# Mutating an antibody Fv against a bacterial YhgA-like protein

The target was a bacterial protein containing a putative transposase domain of the YhgA-like family, and the sequence used may represent only one domain.

Target: MPIMFQFENKRLLLWLVEFQEDKGNFSIYKLMRYTTDLMELHPEAVVIPAVLFTDRKKWRTDVMKKLESKMADRTFVHFEYIFCKLFDFNAAYY

Starting Fv: VH: QVQLQQSGPGLVKPSQTLSLTCTVAGGSISNAFNGWSWIRQPAGKGLEWIGRIYANEIAFYNPSLKSRVTISVDTSKNQFSLRLSSVTAEDTAVYYCARIAFAEDLFGAYMDVWGKGTTVTVSS VL: AIRMTQSPSSLSASVGDRVTITCQASQDIRDYLNWYQQKPGKAPKLLIYVASTLHTGVPSRFSGSGFGTDFTFTISSLQPEDIATYYCQQYRRKSWTFGQGTKLEIK

In silico complex, binder last:
């Protein structure tokens, strides 16, 4: 659900925060489409995609954290989001 | 709650600049969760969107008017303004200001509060 | 700019009739469409946003539907106070546009 803040020097920040209880339902492509829709609707804002994964189970496989379209030394598309995992057992050991 | 109070001259001569002001009462023009819009309507005709501005002063204009129009914000007076240069008789219309609001999920945008309108006649 | 074409341009109907007005966009606007009511001599008033959501305080006889390019506005049972001109308006792109309006009269 998007949340909008005004940030320093009249810059408007629009945080697209997704809460994901099941990582199998996460789609970075869907997140990118939401992000671009908000960028077009709110050209006055900087859109920042973020996902909070709220799974309570240990993950056996990771999620996609970026999406790229590249050829040789050129990147034509780069998309990433702020990744947060609420129950990260590995972080607890460090 | 929020009301929009319009002011400005009702009569303008050709080739001059039309200048209108809309004052926000019961709210703040600096509210980042609102935008501010101008719309006009010639007598007996439909609505024509002129442009919009946001608290960070980013503005967007109808392409057919873009070369002649400026919308601005004055936060000290809680006002936003329209300037339309080089007017002709075809600019004779009722001019409305409106507040832009967003749907709760921010995917909707709409004009939910309107001023009463200012009749502007361009006449020699 | 995205052109919005309303049909019909005008209509007459009797109290109690079901009234339908359509709005067609020249390109896909998803559900980024609002409906406004304008009574003679008054400023427009928002009725419906995001194609189908009623604005606060709008009577339930008003409804909207559609997605993409074809949209419908309906008054389920026409009341005398519904005499007005109705406008659709898209906000899909930087340049916002209104339909040309539909004037509704009582027979």
């Amino acid at each position: 659900m998007p949340i909008m803040f005004q940030f320093e020097n009249k810059r408007l920040l629009l945080w697209l925060v997704e809460f994901q209880e099941d990582k199998g339902n996460f789609s970075i492509y869907k997140l990118m489409r939401y992000t671009t829709d908000l960028m077009e609707l709110h050209p006055e804002a900087v859109v920042i995609p973020a996902v909070l994964f709220t799974d309570r189970k240990k993950w056996r496989t990771d999620v996609m954290k970026k999406l790229e379209s590249k050829m040789a030394d050129r990147t034509f598309v780069h998309f990433e989001y702020i990744f947060c995992k609420l129950f990260d057992f590995n972080a607890a050991y460090y | 709650q929020v009301q929009l109070q319009q002011s400005g001259p009702g009569l303008v001569k050709p080739s001059q600049t039309l200048s209108l002001t809309c004052t926000v009462a019961g709210g703040s023009i600096s509210n980042a969760f609102n935008g501010w819009s101008w719309i006009r309507q010639p007598a007996g005709k439909g609505l024509e969107w002129i442009g919009r501005i946001y608290a960070n002063e980013i503005a967007f204009y109808n392409p057919s008017l873009k070369s002649r129009v400026t919308i601005s914000v004055d936060t000290s007076k809680n006002q936003f303004s329209l300037r339309l240069s080089s007017v002709t008789a075809e600019d004779t219309a009722v001019y409305y200001c409106a507040r832009i609001a967003f749907a709760e999920d921010l995917f909707g945008a709409y004009m939910d509060v309107w001023g009463k309108g200012t009749t502007v006649t361009v006449s020699s | 700019a995205i052109r919005m074409t309303q049909s019909p341009s005008s209509l007459s109907a009797s109290v109690g009739d079901r009234v339908t007005i359509t709005c067609q966009a020249s390109q896909d606007i998803r559900d980024y469409l609002n409906w406004y009511q304008q009574k003679p001599g008054k400023a427009p008033k928002l009725l419906i946003y995001v194609a189908s959501t009623l604005h606060t305080g709008v009577p339930s006889r008003f409804s909207g539907s559609g997605f993409g390019t074809d949209f419908t506005f309906t008054i389920s049972s026409l009341q005398p106070e519904d005499i007005a001109t109705y406008y659709c308006q898209q906000y899909r792109r930087k340049s916002w546009t209104f339909g040309q309006g539909t004037k509704l009269e009582i027979k």

The site combined a helical face bearing Tyr34, Asp37, Leu38, Glu40 and Leu41, the following loop from His42 to Glu44, and hydrophobic strand residues near the N-terminus. Target residues have no prefix, while H: and L: mark the antibody's heavy and light chains, each numbered sequentially. All structures and binding outcomes here were computed, not measured.

At the start, CDR-H1 lay on the strands, CDR-H2 met the loop, CDR-H3 reached between strands and helix, and the light chain touched Glu40 and Leu41. Each mutant was made from, and compared with, the best design so far, called the incumbent. Only improvements were carried forward.

## H:Ile58→Pro

H:Ile58→Pro left predicted affinity about the same. In CDR-H2, isoleucine had grazed Pro43 and Glu44, whereas proline rested against Glu44. Contacts shifted elsewhere, perhaps cancelling out: H:Glu57 gained a salt bridge to Arg11, for example, while H:Tyr54 lost its packing on Glu44.

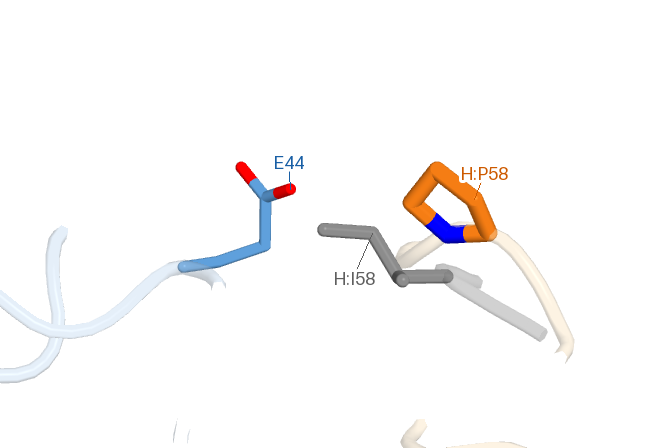
H:Ile58→Pro near Glu44, with the old binder laid onto the new pose, the old side chain gray, the new one orange and target residues blue. The close-ups each come from a single predicted structure, whose polar contacts are dashed; a bond that most other predictions lack is treated as absent in the text.

## L:Arg92→His

The L:Arg92→His mutant was predicted to bind much like the incumbent. This CDR-L3 arginine only skirted Asp37 and Glu40, and histidine was similarly peripheral to Glu40 and Leu41, so there was apparently little to lose in this pose.

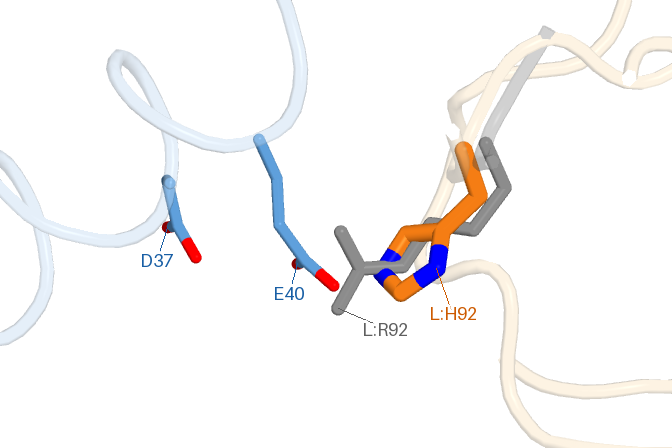
L:Arg92→His beside Asp37 and Glu40.

## H:Tyr54→Gly

Predicted affinity fell with H:Tyr54→Gly. The CDR-H2 tyrosine had leaned on Glu44, and the mutant could not be placed reliably. Removing the ring and loosening the backbone were plausible causes.

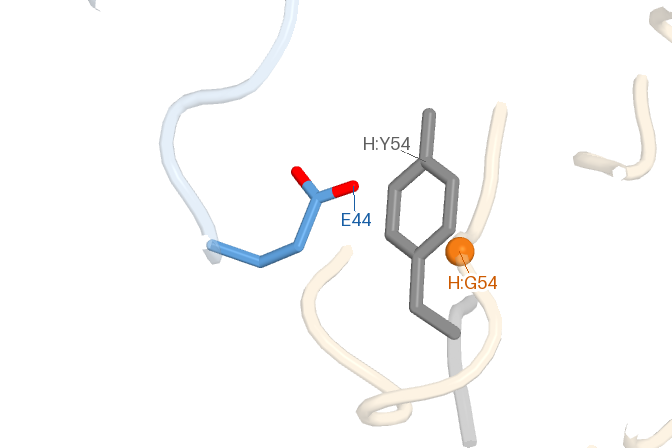
H:Tyr54→Gly with Glu44.

## H:Arg52→Pro

H:Arg52→Pro made little difference to predicted binding. Neither residue held a steady target contact from this CDR-H2 position. Elsewhere, CDR-H1 picked up Arg11 and H:Leu106 exchanged Leu14 for Leu13, without evident benefit.

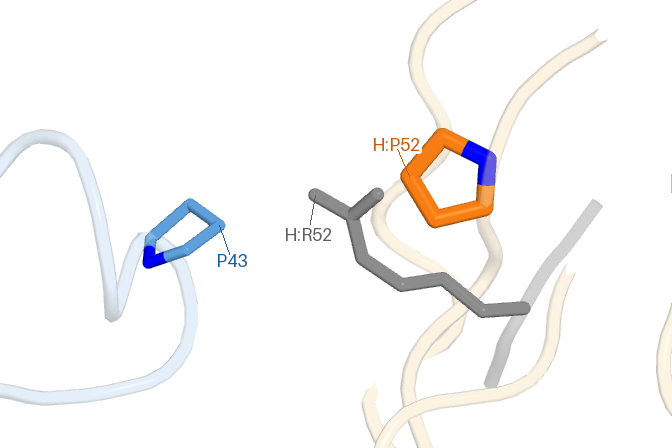
H:Arg52→Pro with Pro43.

## H:Tyr54→Trp

With H:Tyr54→Trp, predicted affinity held steady. Tryptophan preserved the packing on Glu44, hydrogen-bonded to it and also reached Pro43. Another aromatic ring seemed acceptable, although the added contacts brought no clear advantage.

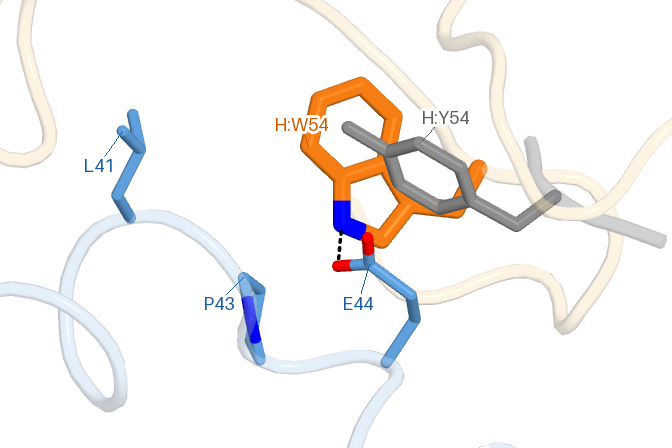
H:Tyr54→Trp near Leu41, Pro43 and Glu44.

## H:Ala32→Pro

H:Ala32→Pro was roughly neutral for predicted binding. The CDR-H1 alanine had touched Gln6 and Leu12, and proline retained only Leu12, suggesting that the Gln6 contact mattered little. The starting Fv remained the incumbent.

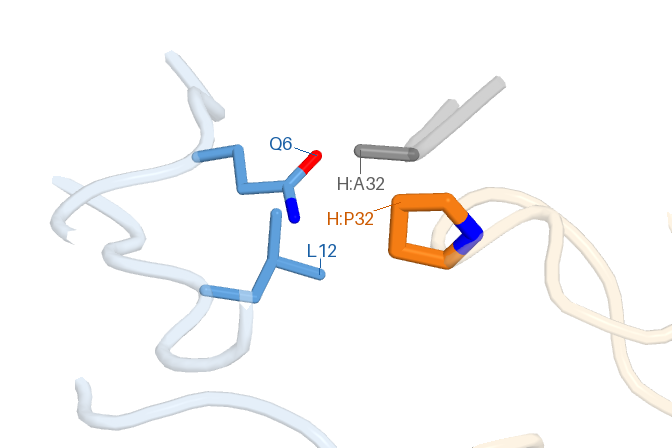
H:Ala32→Pro beside Gln6 and Leu12.

## H:Phe107→Arg

The H:Phe107→Arg mutant was predicted to bind more tightly and became the incumbent. In CDR-H3, phenylalanine had nestled against Pro2, Tyr34, Asp37 and Leu38. Arginine instead formed a salt bridge with Asp37, while H:Asn56 gained packing on Leu12 and L:Lys94 on Pro43. A positive charge probably suited this acidic part of the helix better than a nonpolar ring.

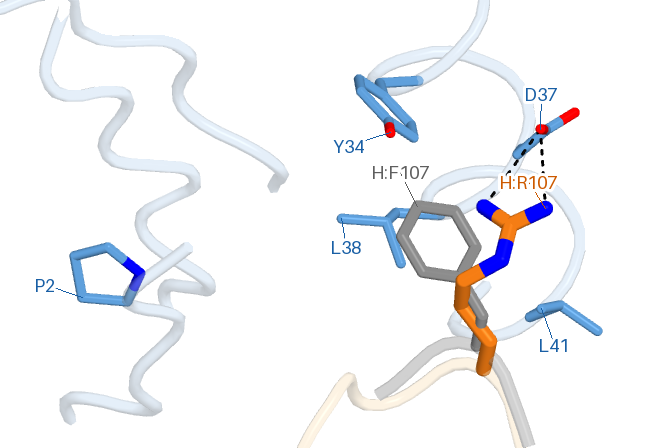
H:Phe107→Arg among Pro2, Tyr34, Asp37, Leu38 and Leu41.

## H:Arg107→Asn

H:Arg107→Asn lowered predicted affinity, so arginine stayed. The shorter, neutral asparagine lost the Asp37 salt bridge and merely brushed Tyr34, Leu38 and Leu41. It appeared to offer neither arginine's charge pairing nor phenylalanine's packing.

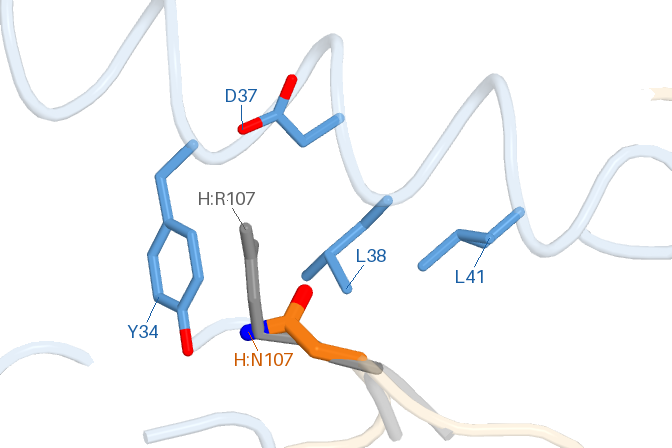
H:Arg107→Asn with Tyr34, Asp37, Leu38 and Leu41.

## H:Phe33→Tyr

Predicted affinity rose with H:Phe33→Tyr, which joined H:Arg107 in the incumbent. The CDR-H1 phenylalanine by then lay against Phe5. Tyrosine kept that contact, added Met4 and hydrogen-bonded to the Phe5 backbone. Its hydroxyl likely supplied a partner for the strand's polar backbone while the ring continued to pack.

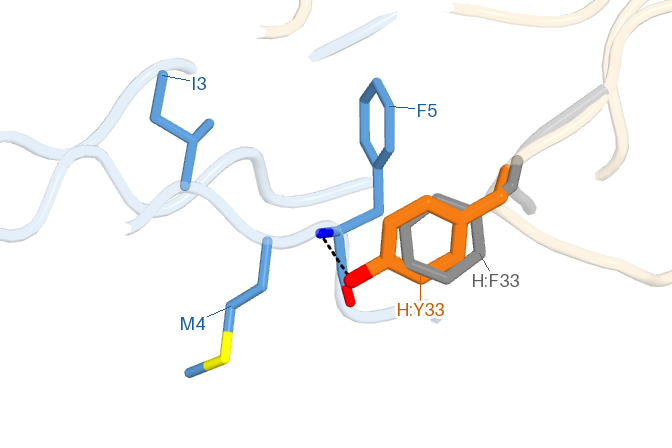
H:Phe33→Tyr alongside Ile3, Met4 and Phe5.

## H:Leu106→Ile

The H:Leu106→Ile mutant was predicted to bind far more weakly. This CDR-H3 leucine had fitted against Ile3, Phe5 and Leu14 while its backbone hydrogen-bonded to His42. The mutant gave no dependable pose, leaving the cause uncertain. Isoleucine is equally large but branches closer to the backbone, which may have spoiled the fit.

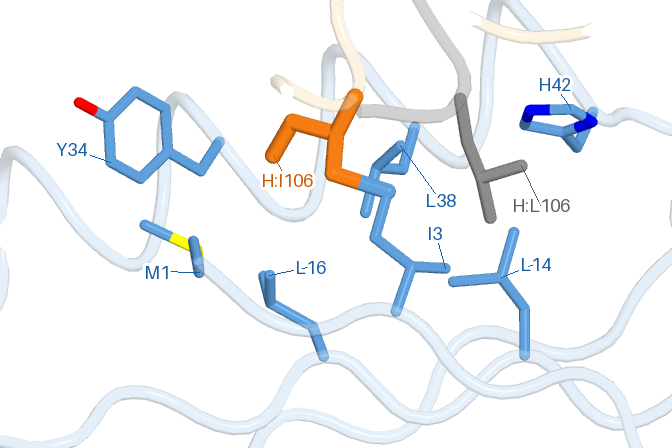
H:Leu106→Ile amid target residues including Ile3, Leu14, Leu38 and His42.

## H:Tyr54→Lys

H:Tyr54→Lys weakened predicted binding. Lysine maintained the packing on Glu44, added a salt bridge to it and reached Leu12, so the contacts did not explain the loss. Together with glycine and tryptophan, it suggested a preference for an aromatic ring here.

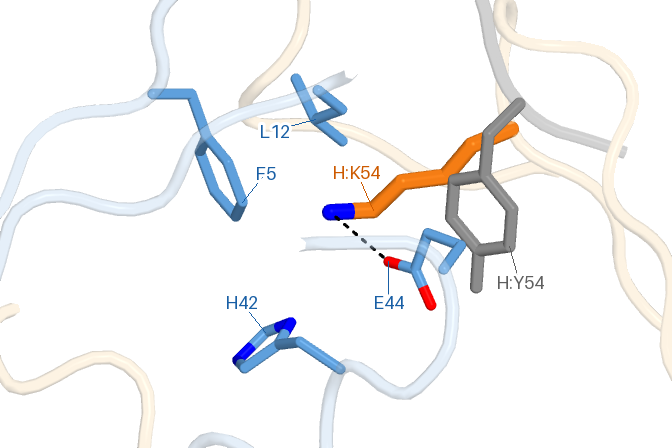
H:Tyr54→Lys with Phe5, Leu12, His42 and Glu44.

## H:Ala32→Val

Predicted affinity hardly moved with H:Ala32→Val. Alanine now only skimmed Phe5, Phe7 and Leu12, whereas valine pressed against Met4, Phe5, Gln6 and Leu12. However, H:Tyr33 lost its hydrogen bond to the Phe5 backbone, possibly offsetting the extra packing.

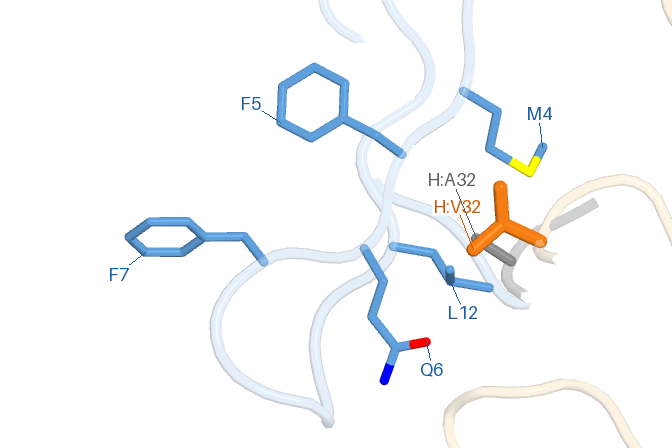
H:Ala32→Val near Met4, Phe5, Gln6, Phe7 and Leu12.

## L:Arg92→Ile

With L:Arg92→Ile, predicted affinity fell sharply. In this incumbent, the arginine packed against Glu40 and formed a salt bridge with it. Isoleucine scarcely reached Glu40, and H:Asn56 lost contact with Phe7. Histidine had been tolerated before this bridge existed, so the position's importance may have grown as the interface changed.

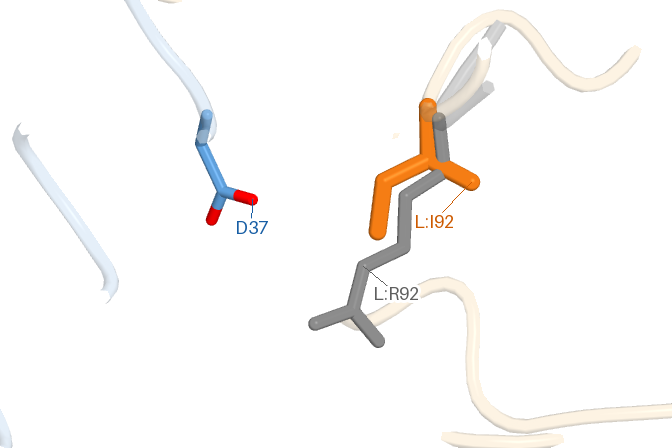
L:Arg92→Ile near Asp37, with the old binder laid onto the new pose.

## H:Asp105→His

The H:Asp105→His mutant was predicted to bind more weakly. The CDR-H3 aspartate had made only glancing contact with Ile3 and Leu38. Histidine settled on Ile3, but H:Arg107 lost its Asp37 salt bridge and Leu41 packing, and H:Asn56 left Phe7. Aspartate may have helped indirectly, by positioning the loop.

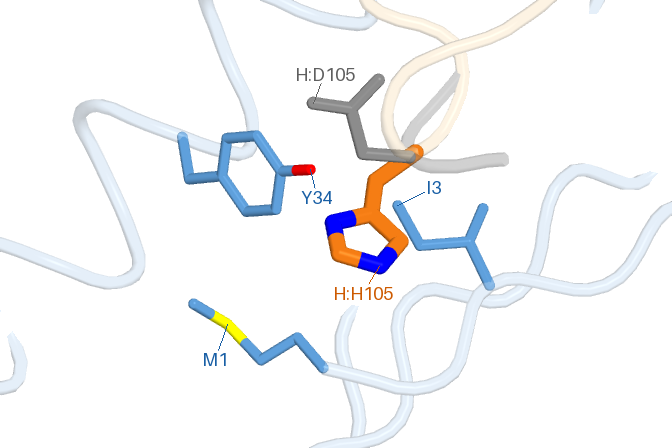
H:Asp105→His with Met1, Ile3 and Tyr34.

## L:Arg93→Gly

L:Arg93→Gly raised predicted affinity and was carried forward with H:Tyr33 and H:Arg107. The CDR-L3 arginine had formed a salt bridge with Glu40, which glycine hardly touched, and H:Asn56 lost its Phe7 contact. These losses did not account for the improvement. Glycine might have relaxed the loop or eased repulsion in a run of positive residues that included L:Arg92 and L:Lys94.

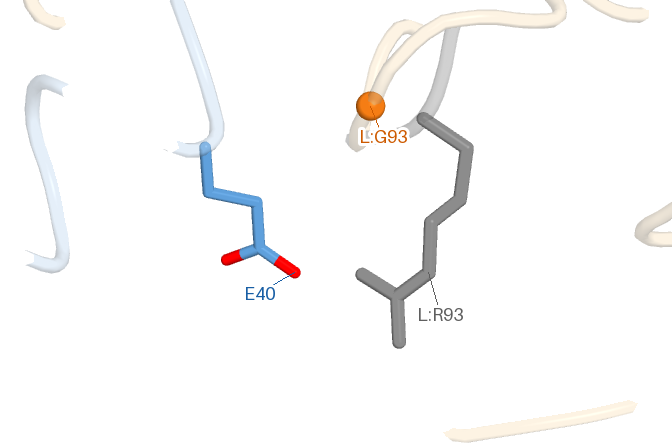
L:Arg93→Gly beside Glu40.

## H:Ser30→Gln

H:Ser30→Gln left predicted binding essentially unchanged. In CDR-H1, serine had just grazed Phe7, and the longer glutamine found no steady partner. H:Asn56 regained Phe7 with no apparent benefit.

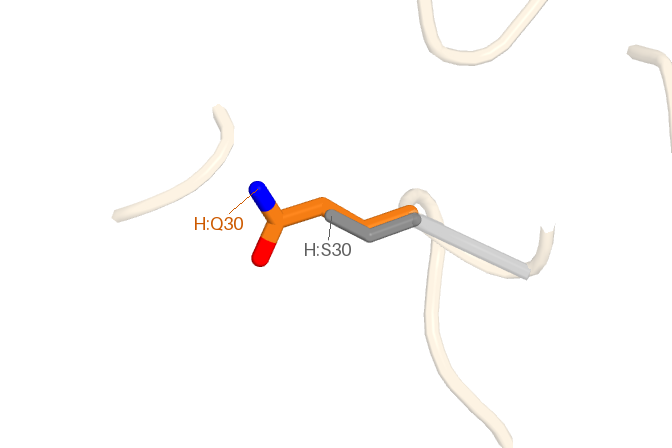
H:Ser30→Gln, with no target residue close enough to be drawn.

## H:Ile58→Val

The H:Ile58→Val mutant was predicted to bind about as tightly as the incumbent. Both side chains rested on Glu44, so isoleucine's extra methyl group seemed dispensable.

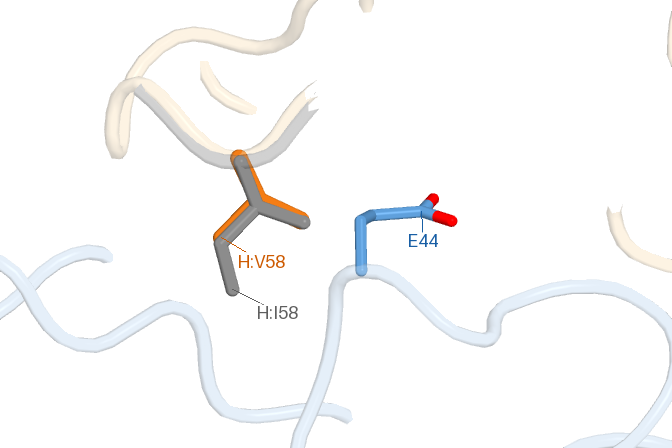
H:Ile58→Val next to Glu44.

## H:Ala32→Pro in a different background

Made in the updated incumbent, H:Ala32→Pro again left predicted affinity about level. Proline packed against Phe5, where alanine had lightly touched Phe5, Phe7 and Leu12. As with valine, closer contact offered no clear gain, and alanine stayed.

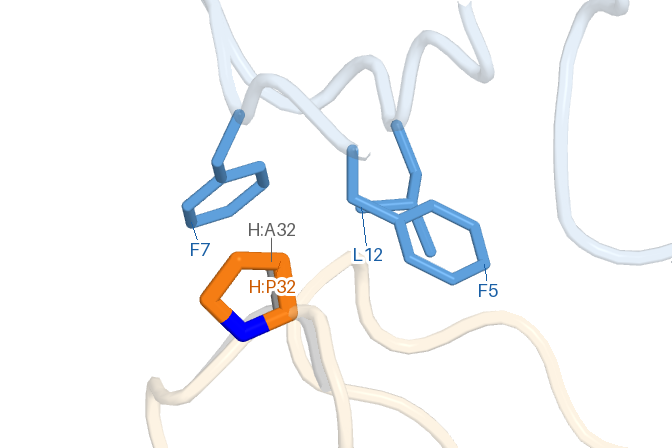
H:Ala32→Pro with Phe5, Phe7 and Leu12.

## The resulting Fv

The best design combined H:Phe33→Tyr, H:Phe107→Arg and L:Arg93→Gly. It was predicted to bind far more tightly than the starting Fv, and its interface was modelled with moderate confidence.

Final Fv: VH: QVQLQQSGPGLVKPSQTLSLTCTVAGGSISNAYNGWSWIRQPAGKGLEWIGRIYANEIAFYNPSLKSRVTISVDTSKNQFSLRLSSVTAEDTAVYYCARIAFAEDLRGAYMDVWGKGTTVTVSS VL: AIRMTQSPSSLSASVGDRVTITCQASQDIRDYLNWYQQKPGKAPKLLIYVASTLHTGVPSRFSGSGFGTDFTFTISSLQPEDIATYYCQQYRGKSWTFGQGTKLEIK

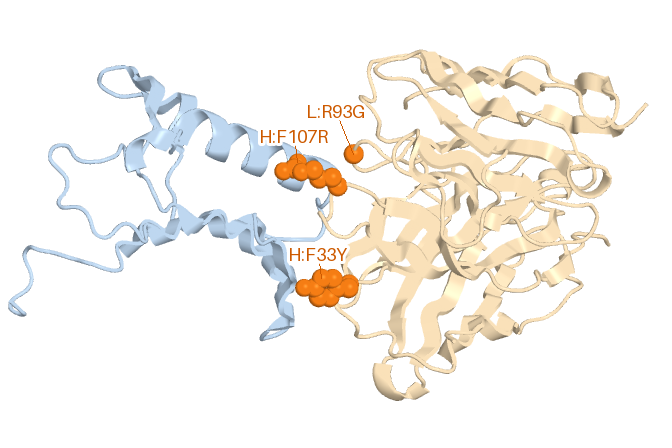
The whole final complex, with the target pale blue, the binder pale orange and the side chains that differ from the start as orange spheres.

## What this target wants from a binder

Along the acidic helix, the predictions favored well-placed positive side chains: H:Arg107 at Asp37 and L:Arg92 at Glu40. L:Arg30 also paired with Asp37, and L:Tyr32 and L:Tyr91 covered Leu41, although these were never mutated. More charge was not always better, since glycine was preferred to L:Arg93.

On the strands, the models favored leucine at H:106 against Ile3, Phe5 and Leu14, and tyrosine at H:33 for both packing and a hydrogen bond to the Phe5 backbone. At the loop, they favored an aromatic residue at H:54 against Glu44. Positions H:30, H:32, H:52 and H:58 tolerated the substitutions tried without gaining from them.

The predictions argued most strongly against isoleucine at H:106 or, with the Glu40 bridge in place, at L:92. They also disfavored glycine or lysine at H:54, asparagine at H:107 and histidine at H:105, where a new contact came with the loss of a neighbor's salt bridge.